Client: What is the target, and where on it are we looking?

Consultant: It is acylphosphatase from Drosophila, possibly one domain of it. The site is a mostly helical surface mixing hydrophobic and charged side chains.

Client: Here is the target sequence: MASVFACEFEVFGKVQGVYFRRHAEIKAKTLGLRGWCMNTASGTVRGYIEGPRVEVNLMKEWLKTTGSPSSNVQKAVFSTDHEKRDYAFKNFQILPDMHKDSHHQHHHRNQHHHQQTSHREKTKRH

And here is the starting minibinder: SVAEQYRANAQLFERYFAKVIKTFMSGKSEGEKQREMDGYQAKQQVLLKKLRGLAAEMAALAAQ

Modelled complex:
């Protein structure tokens, strides 16, 4: 089996609420890439990709130059690519959105625990 | 040249990706969407094989 190349990424711009993660998922599956992506509380999309070198490079180029049709990518930041012997993931997944309160929010100061929080946050419960 | 072939095939790959997305976002039935997307993605897999070969060839030429 060929080497596995991997990197983390974060994409900045108009990238939430524009089907960016869905397009990334479709592209990653076509390329045979594994990993994940998610919306962050900061309005970016973060993720991780791993797979063959050419396919990883094609995905990185799309992430930084194109994105989904309705998006407007301002920049993408990538970790240094690193070579691995084995895959860490079985597929590519869209992960749940990162919540605004990253410091242990709702489960604690608000005392009611019967519900998760139909908080009206704008981070898109969509 | 090998580099020109790589660029052309990468562009064609991206054109098929745009077709996959257009089909995905269309109002077609789920069965029609799947058939069209499978067709475009099959062409993309052929292009990936070409791109891997061209990348290896460019690496070999650079080592000479």
């Amino acid at each position: 089996m060929a080497s596995v190349f991997a990197c983390e990424f974060e994409v900045f711009g108009k990238v939430q609420g524009v089907y960016f993660r869905r397009h990334a998922e479709i592209k990653a599956k076509t390329l045979g890439l594994r990993g994940w992506c998610m919306n962050t509380a900061s309005g970016t999309v973060r993720g991780y990709i791993e797979g063959p070198r050419v396919e990883v490079n094609l995905m990185k180029e799309w992430l930084k130059t194109t994105g989904s049709p309705s998006s407007n990518v301002q920049k993408a930041v990538f970790s240094t690519d690193h070579e691995k012997r084995d895959y860490a993931f079985k597929n590519f997944q869209i992960l749940p959105d990162m919540h605004k309160d990253s410091h242990h929010q709702h489960h604690h100061r608000n005392q009611h625990h019967h519900q998760q929080t139909s908080h009206r946050e704008k981070t898109k419960r969509h | 040249s090998v580099a020109e072939q790589y660029r052309a095939n990468a562009q064609l790959f991206e054109r098929y990706f745009a077709k996959v997305i257009k089909t995905f976002m269309s109002g077609k039935s789920e069965g029609e969407k799947q058939r069209e997307m499978d067709g475009y993605q099959a062409k993309q897999q052929v292009l990936l094989k070409k791109l891997r070969g061209l990348a290896a060839e460019m690496a070999a030429l650079a080592a000479q």

Consultant: Every structure and binding change here is a computer prediction, with nothing measured at the bench. The starting binder has no reliable pose on the target, so its contacts are unknown.

Client: Does Leu51Ala, in the binder's second helix, cost us any predicted binding?

Consultant: Yes, some is lost. The pose stays uncertain, so no particular contact can be blamed.

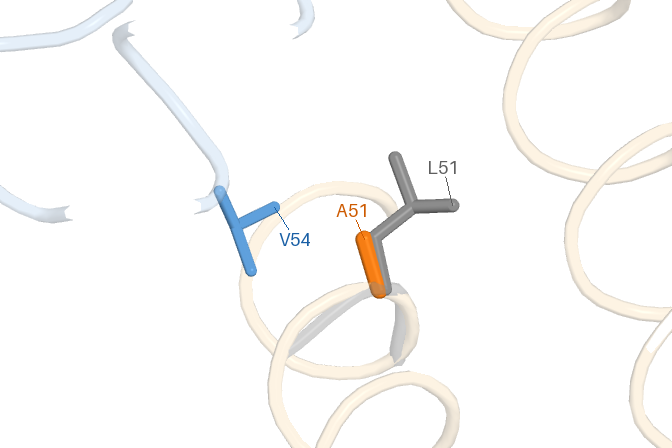
Leu51Ala near target Val54, with the old binder overlaid on the new pose; close-ups show old side chains gray, new ones orange and target residues blue. Throughout, dashed lines are the polar contacts of just the one model drawn; the text counts only contacts that most of the models share.

Client: True or false: with Ala10Ile + Glu14Pro + Leu48Tyr, spanning both helices, modelled binding falls below the start.

Consultant: True, and still no pose emerges. Proline tends to disrupt helices, but its effect can't be separated from the others.

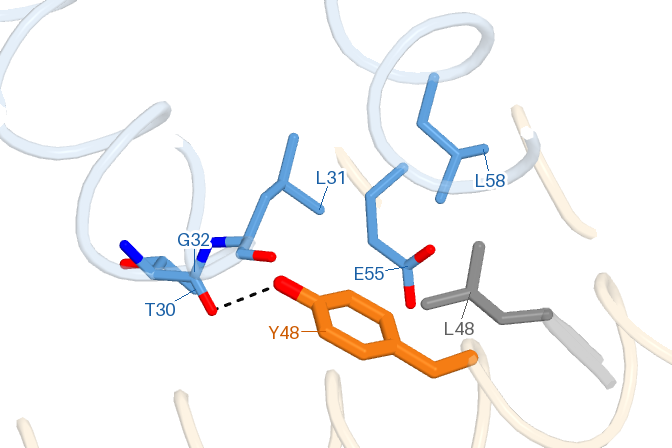
Leu48Tyr with target Thr30, Leu31, Glu55 and Leu58.

Client: Glu14Ala + Gln41Leu removes a polar side chain from each helix. Does predicted affinity go up, down or nowhere?

Consultant: Down. Neither the old residues nor the new have dependable contacts to explain it.

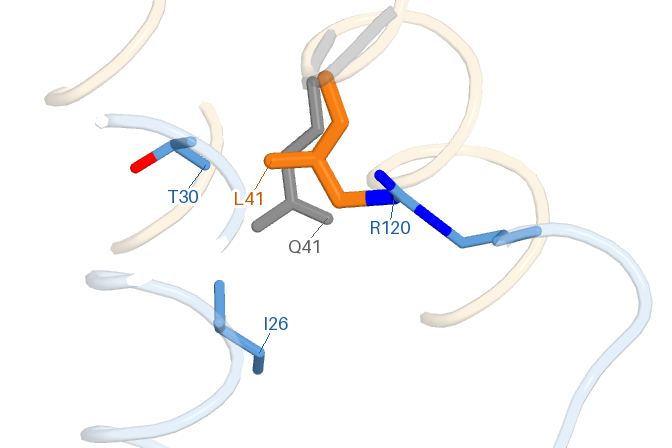
Gln41Leu with target Ile26, Thr30 and Arg120, the old binder overlaid on the new pose.

Client: Say whether Phe17Tyr + Leu48Thr, again one mutation per helix, raises predicted binding.

Consultant: It doesn't; it lowers it. Both positions become more polar, but with the placement unresolved, the cause is unclear.

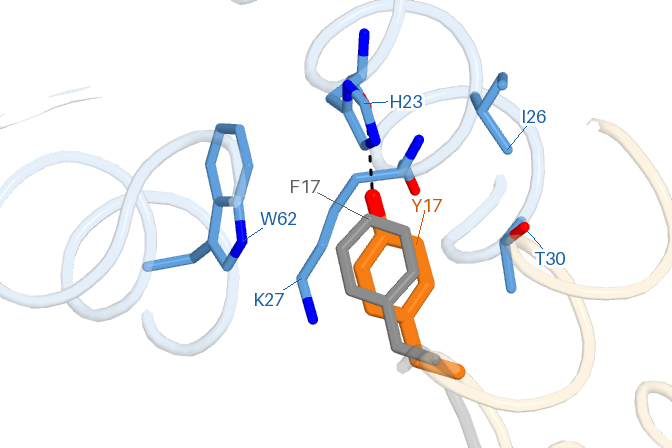
Phe17Tyr with target His23, Ile26, Lys27, Thr30 and Trp62.

Client: Does Gln41Phe + Gln45Ser, a turn apart in the second helix, cost us anything?

Consultant: Yes, computed binding drops. Trading these glutamines for a ring and a small hydroxyl leaves the binder without a settled position.

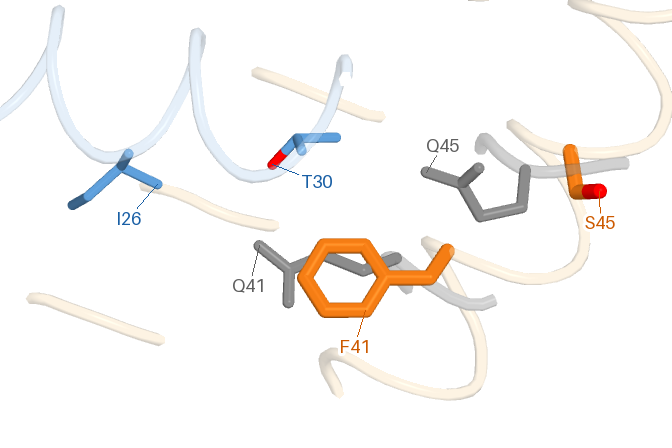
Gln41Phe + Gln45Ser with target Ile26 and Thr30.

Client: True or false: with Met58Glu, late in the second helix, the binder is expected to bind less well.

Consultant: False; it does about as well. The added charge brings no clear pose, and we keep the starting design.

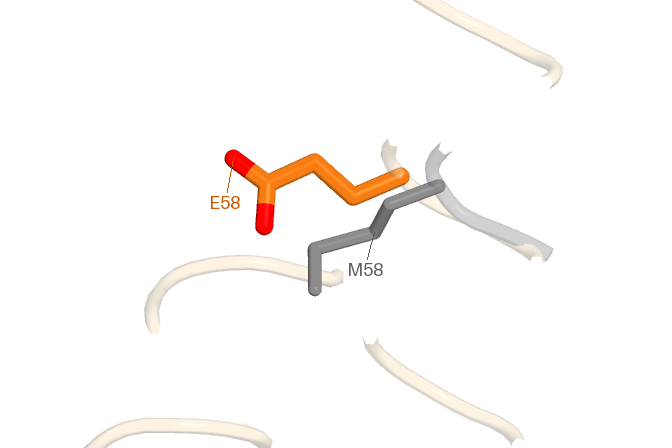
Met58Glu, with no target residue near enough to draw.

Client: How would you categorise Ala10Ser + Phe17Leu, both in the first helix?

Consultant: Affinity-reducing, in the prediction. Serine is less helix-friendly and leucine lacks the ring, but there is no trustworthy interface to tell us whether either matters.

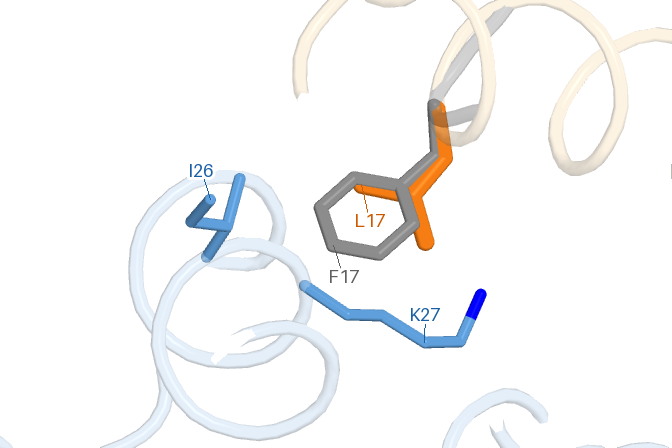
Phe17Leu with target Ile26 and Lys27, the old binder overlaid on the new pose.

Client: Say whether Leu48His + Arg52Tyr, putting two rings on the second helix, raises modelled binding.

Consultant: No, it lowers it. The binder's placement remains too doubtful to offer a reason.

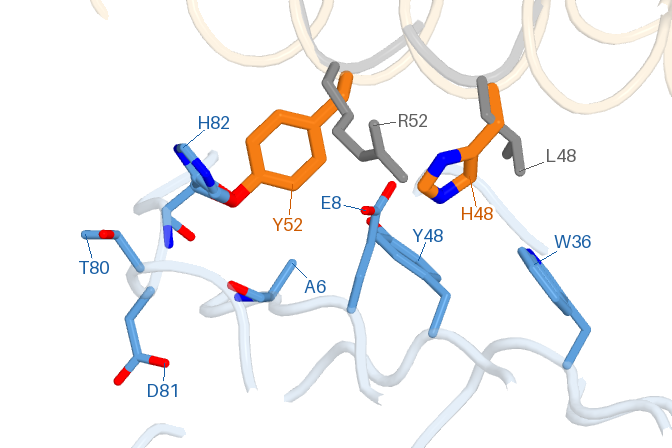
Leu48His + Arg52Tyr with target residues including Glu8, Trp36 and Tyr48, the old binder overlaid on the new pose.

Client: Is there a cost to Phe17Asp + Ile21His in the first helix + Gln44Tyr in the second?

Consultant: Yes, predicted binding suffers. Two hydrophobic side chains turn polar, though without a firm pose that is only a possible cause.

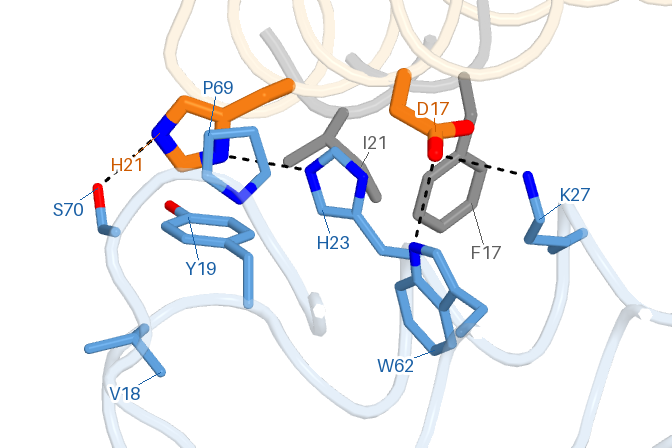
Phe17Asp + Ile21His with target Tyr19, His23, Lys27, Trp62 and Pro69, the old binder overlaid on the new pose.

Client: True or false: Leu48Lys, alone in the second helix, weakens predicted binding.

Consultant: True. This isolates the position and suggests leucine suits it better than a positive charge, although no contacts can be assigned. The start remains the best design so far.

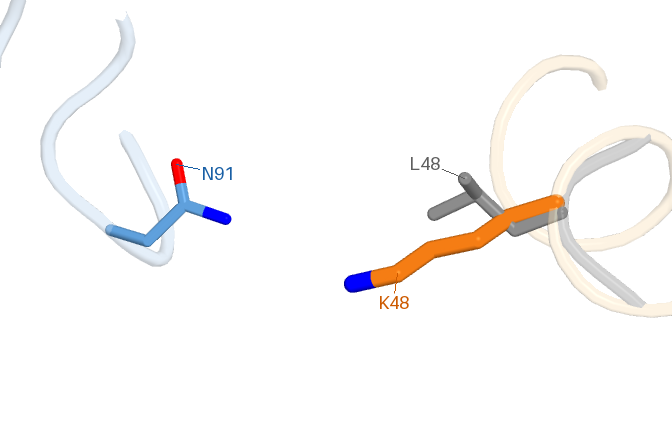
Leu48Lys with target Asn91, the old binder overlaid on the new pose.

Client: Categorise Thr23Val + Phe24Glu in the first helix + Ala62Lys in the second, none with known contacts beforehand.

Consultant: Strongly affinity-enhancing, as predicted, and a credible pose appears. The binder's Glu24 forms a salt bridge with target Arg22 and rests against target Ile26, while Val23 and Lys62 make no consistent contact. The charge pair plausibly anchors the helix, but no variant separates these mutations. All three carry forward.

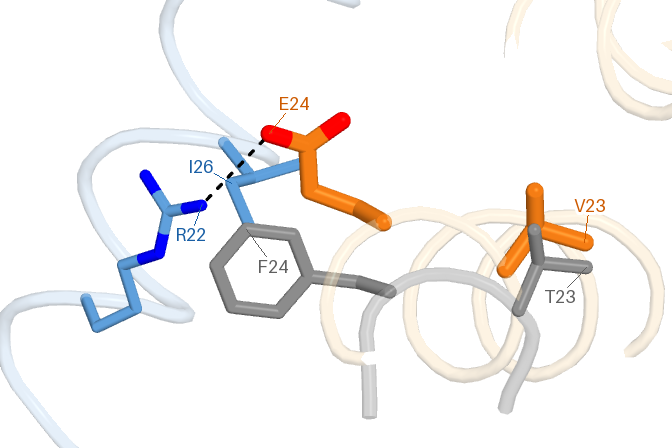
Phe24Glu + Thr23Val with target Arg22 and Ile26.

Client: In that design, Gln41 on the second helix just grazes target Thr30. Say whether Gln41Ser raises predicted binding.

Consultant: It doesn't; binding is essentially flat. Serine loses that touch, which presumably contributes little at this stage. Gln41 stays.

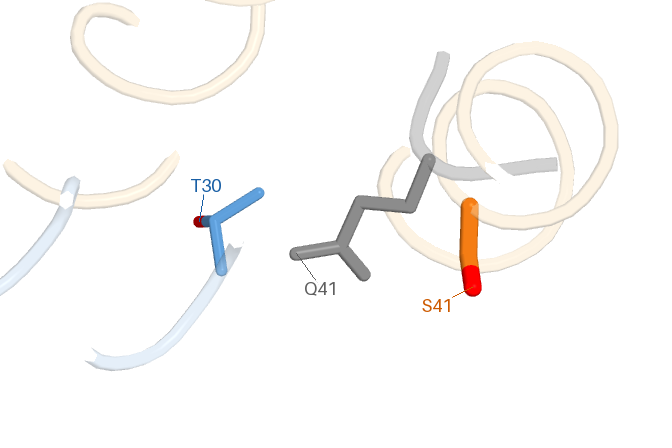
Gln41Ser with target Thr30.

Client: Does Tyr6Phe + Phe13Trp + Leu48Phe cost us anything? Tyr6 brushes target Val54 and Leu58, Phe13 sits against target Leu31, and Leu48 meets target Leu31 and Glu55.

Consultant: Yes, the predicted loss is large, and the pose becomes unreliable. Enlarging both side chains around Leu31 may overcrowd it, though Tyr6 also loses its hydroxyl.

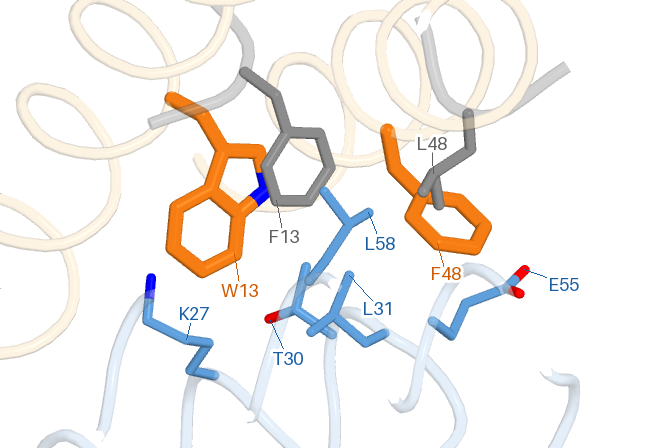
Leu48Phe + Phe13Trp with target Lys27, Thr30, Leu31, Glu55 and Leu58.

Client: Next is Tyr6Ile + Ala10Leu + Leu51Phe. All three original residues lightly touch target Leu58, and Tyr6 and Leu51 also graze target Val54. True or false: modelled binding falls below the best design so far.

Consultant: True, far below, with no dependable pose left. A light contact need not mean spare room: extra bulk at binder positions 10 and 51 could clash or disturb how the two helices pack. Losing Tyr6 might also contribute.

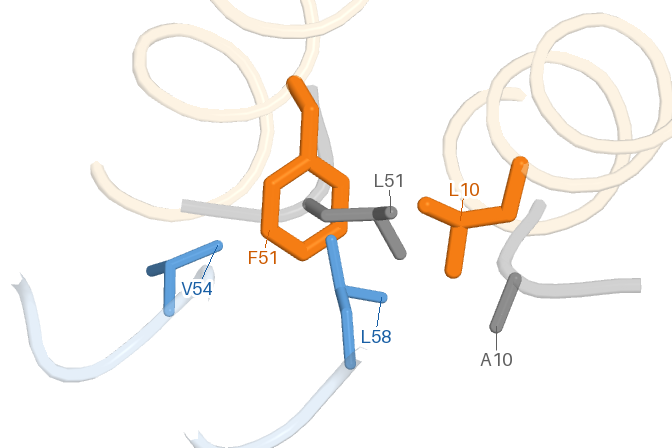
Leu51Phe + Ala10Leu with target Val54 and Leu58.

Client: Categorise Tyr6Leu + Ile21Val + Leu48Tyr. Tyr6 skims target Val54 and Leu58, Ile21 lies against target His23 and Ile26, and Leu48 against target Leu31 and Glu55.

Consultant: Sharply affinity-reducing in the model, and again the pose is lost. Valine may be too short and tyrosine too bulky. Yet this variant and the previous two all replace Tyr6, so a shared cause is possible.

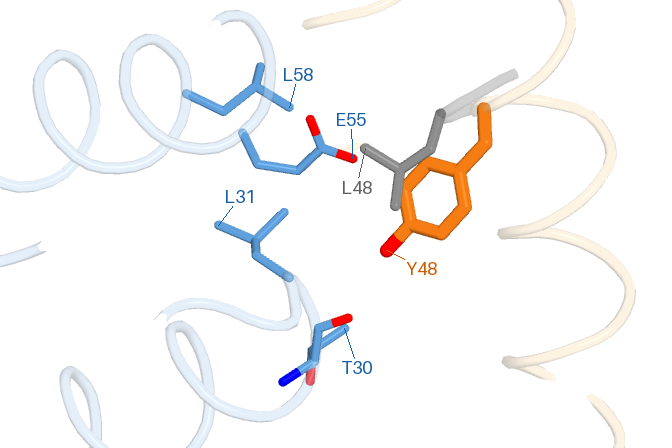
Leu48Tyr with target Thr30, Leu31, Glu55 and Leu58, the variant overlaid on the earlier design's pose.

Client: Phe17, in the first helix, nestles against target Ile26, Lys27 and Trp62. Say whether Phe17Trp raises predicted binding.

Consultant: It doesn't; it lowers it. Tryptophan keeps Ile26 and Lys27 but meets Thr30 instead of Trp62, and the binder's Phe13 picks up target Leu58. The larger ring probably fits less well. We keep Phe17.

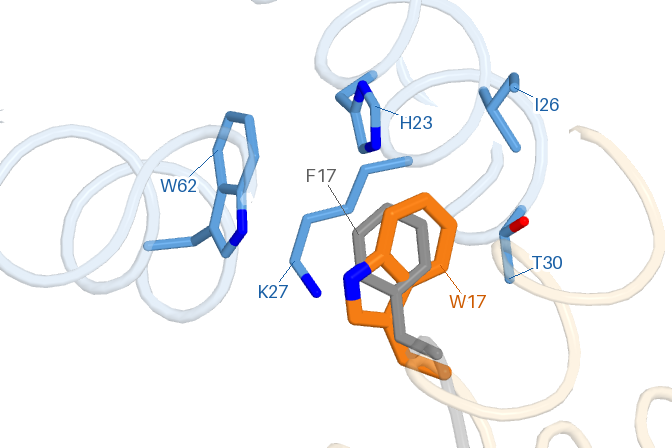
Phe17Trp with target His23, Ile26, Lys27, Thr30 and Trp62.

Client: Does Leu12Glu + Gln44Leu cost us any binding? Leu12, in the first helix, has no regular target contact; Gln44, in the second, leans on target Thr30.

Consultant: No, it gains predicted binding, and both mutations carry forward. Glu12 stays clear of the target, Leu44 only brushes Thr30, and the binder's Phe17 shifts from target Trp62 to Thr30. These contacts don't explain the gain, and neither mutation can take sole credit. Since Phe17 makes the same shift as tryptophan did, losing Trp62 is unlikely to be the whole explanation for that earlier drop.

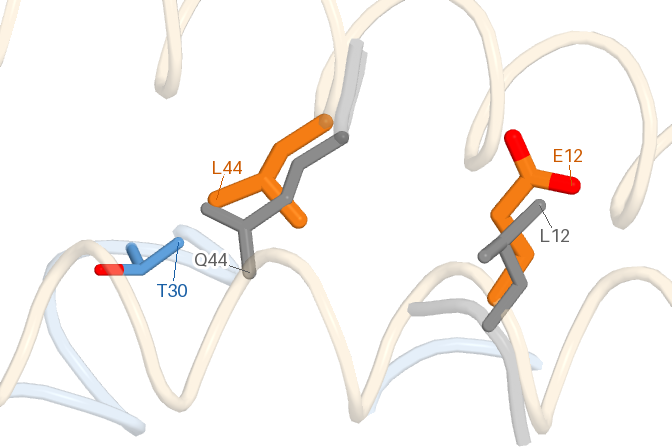
Gln44Leu + Leu12Glu with target Thr30.

Client: Glu24 pairs with target Arg22 and touches target Ile26. True or false: with Glu24Asp, predicted binding is weaker than in the best design so far.

Consultant: False; it is far stronger, and we keep it. Asp24 retains the salt bridge and the Ile26 contact, and adds a hydrogen bond to target His23. Elsewhere, the binder's Phe17 returns from Thr30 to Trp62, Ile21 reaches target Pro69, and Gln41 hydrogen-bonds to Thr30. The same charge on a shorter side chain seems to let the binder seat more snugly.

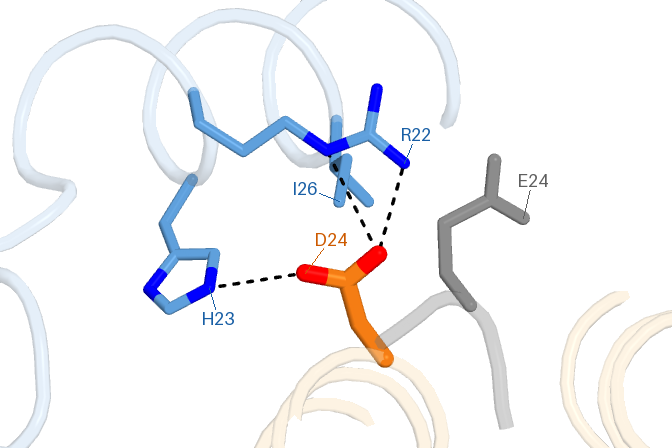
Glu24Asp with target Arg22, His23 and Ile26.

Client: Which design is best overall?

Consultant: That one, carrying Leu12Glu + Thr23Val + Phe24Asp + Gln44Leu + Ala62Lys relative to the start. Its interface is confidently modelled and its predicted binding is far better.

Its sequence is: SVAEQYRANAQEFERYFAKVIKVDMSGKSEGEKQREMDGYQAKLQVLLKKLRGLAAEMAALKAQ

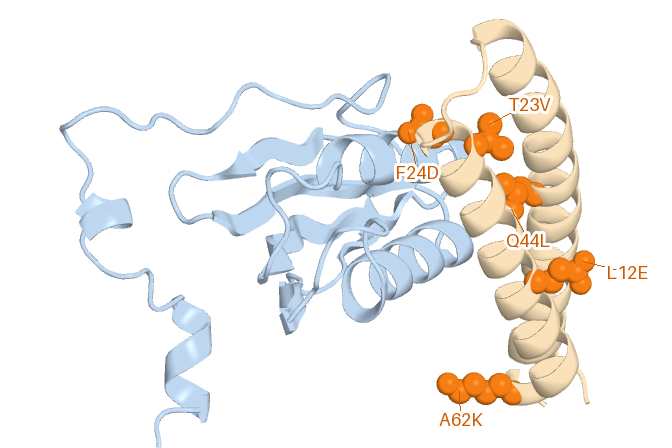
The final complex, with the target pale blue, the binder pale orange and side chains that differ from the start as orange spheres.

Client: So what does this target want from a binder?

Consultant: Most clearly, the predictions favor a short acidic side chain at binder position 24, facing target Arg22 and His23, with aspartate preferred to glutamate.

They also favor a hydrophobic centre of moderate bulk. The binder's Phe17 covers target Ile26, Lys27 and Trp62, while Phe13 and Leu48 share target Leu31. Ile21 and Met25 lie against target His23, with Ile21 extending to Pro69, and Leu44 rests on target Thr30.

Polar partners surround that centre. Binder Glu14 pairs with target Lys27, and binder Arg52 with target Glu55. Gln41 hydrogen-bonds to target Thr30, and Gln45 to its backbone. Their individual worth is uncertain, and Gln41 is replaceable by serine before its hydrogen bond forms.

The predictions argue against tryptophan at binder position 17 and, from variants lacking a reliable pose, against lysine at 48 and alanine at 51. More tentatively, because these changes come in groups, they favor keeping Tyr6 and avoiding extra bulk at 10, 13, 48 and 51.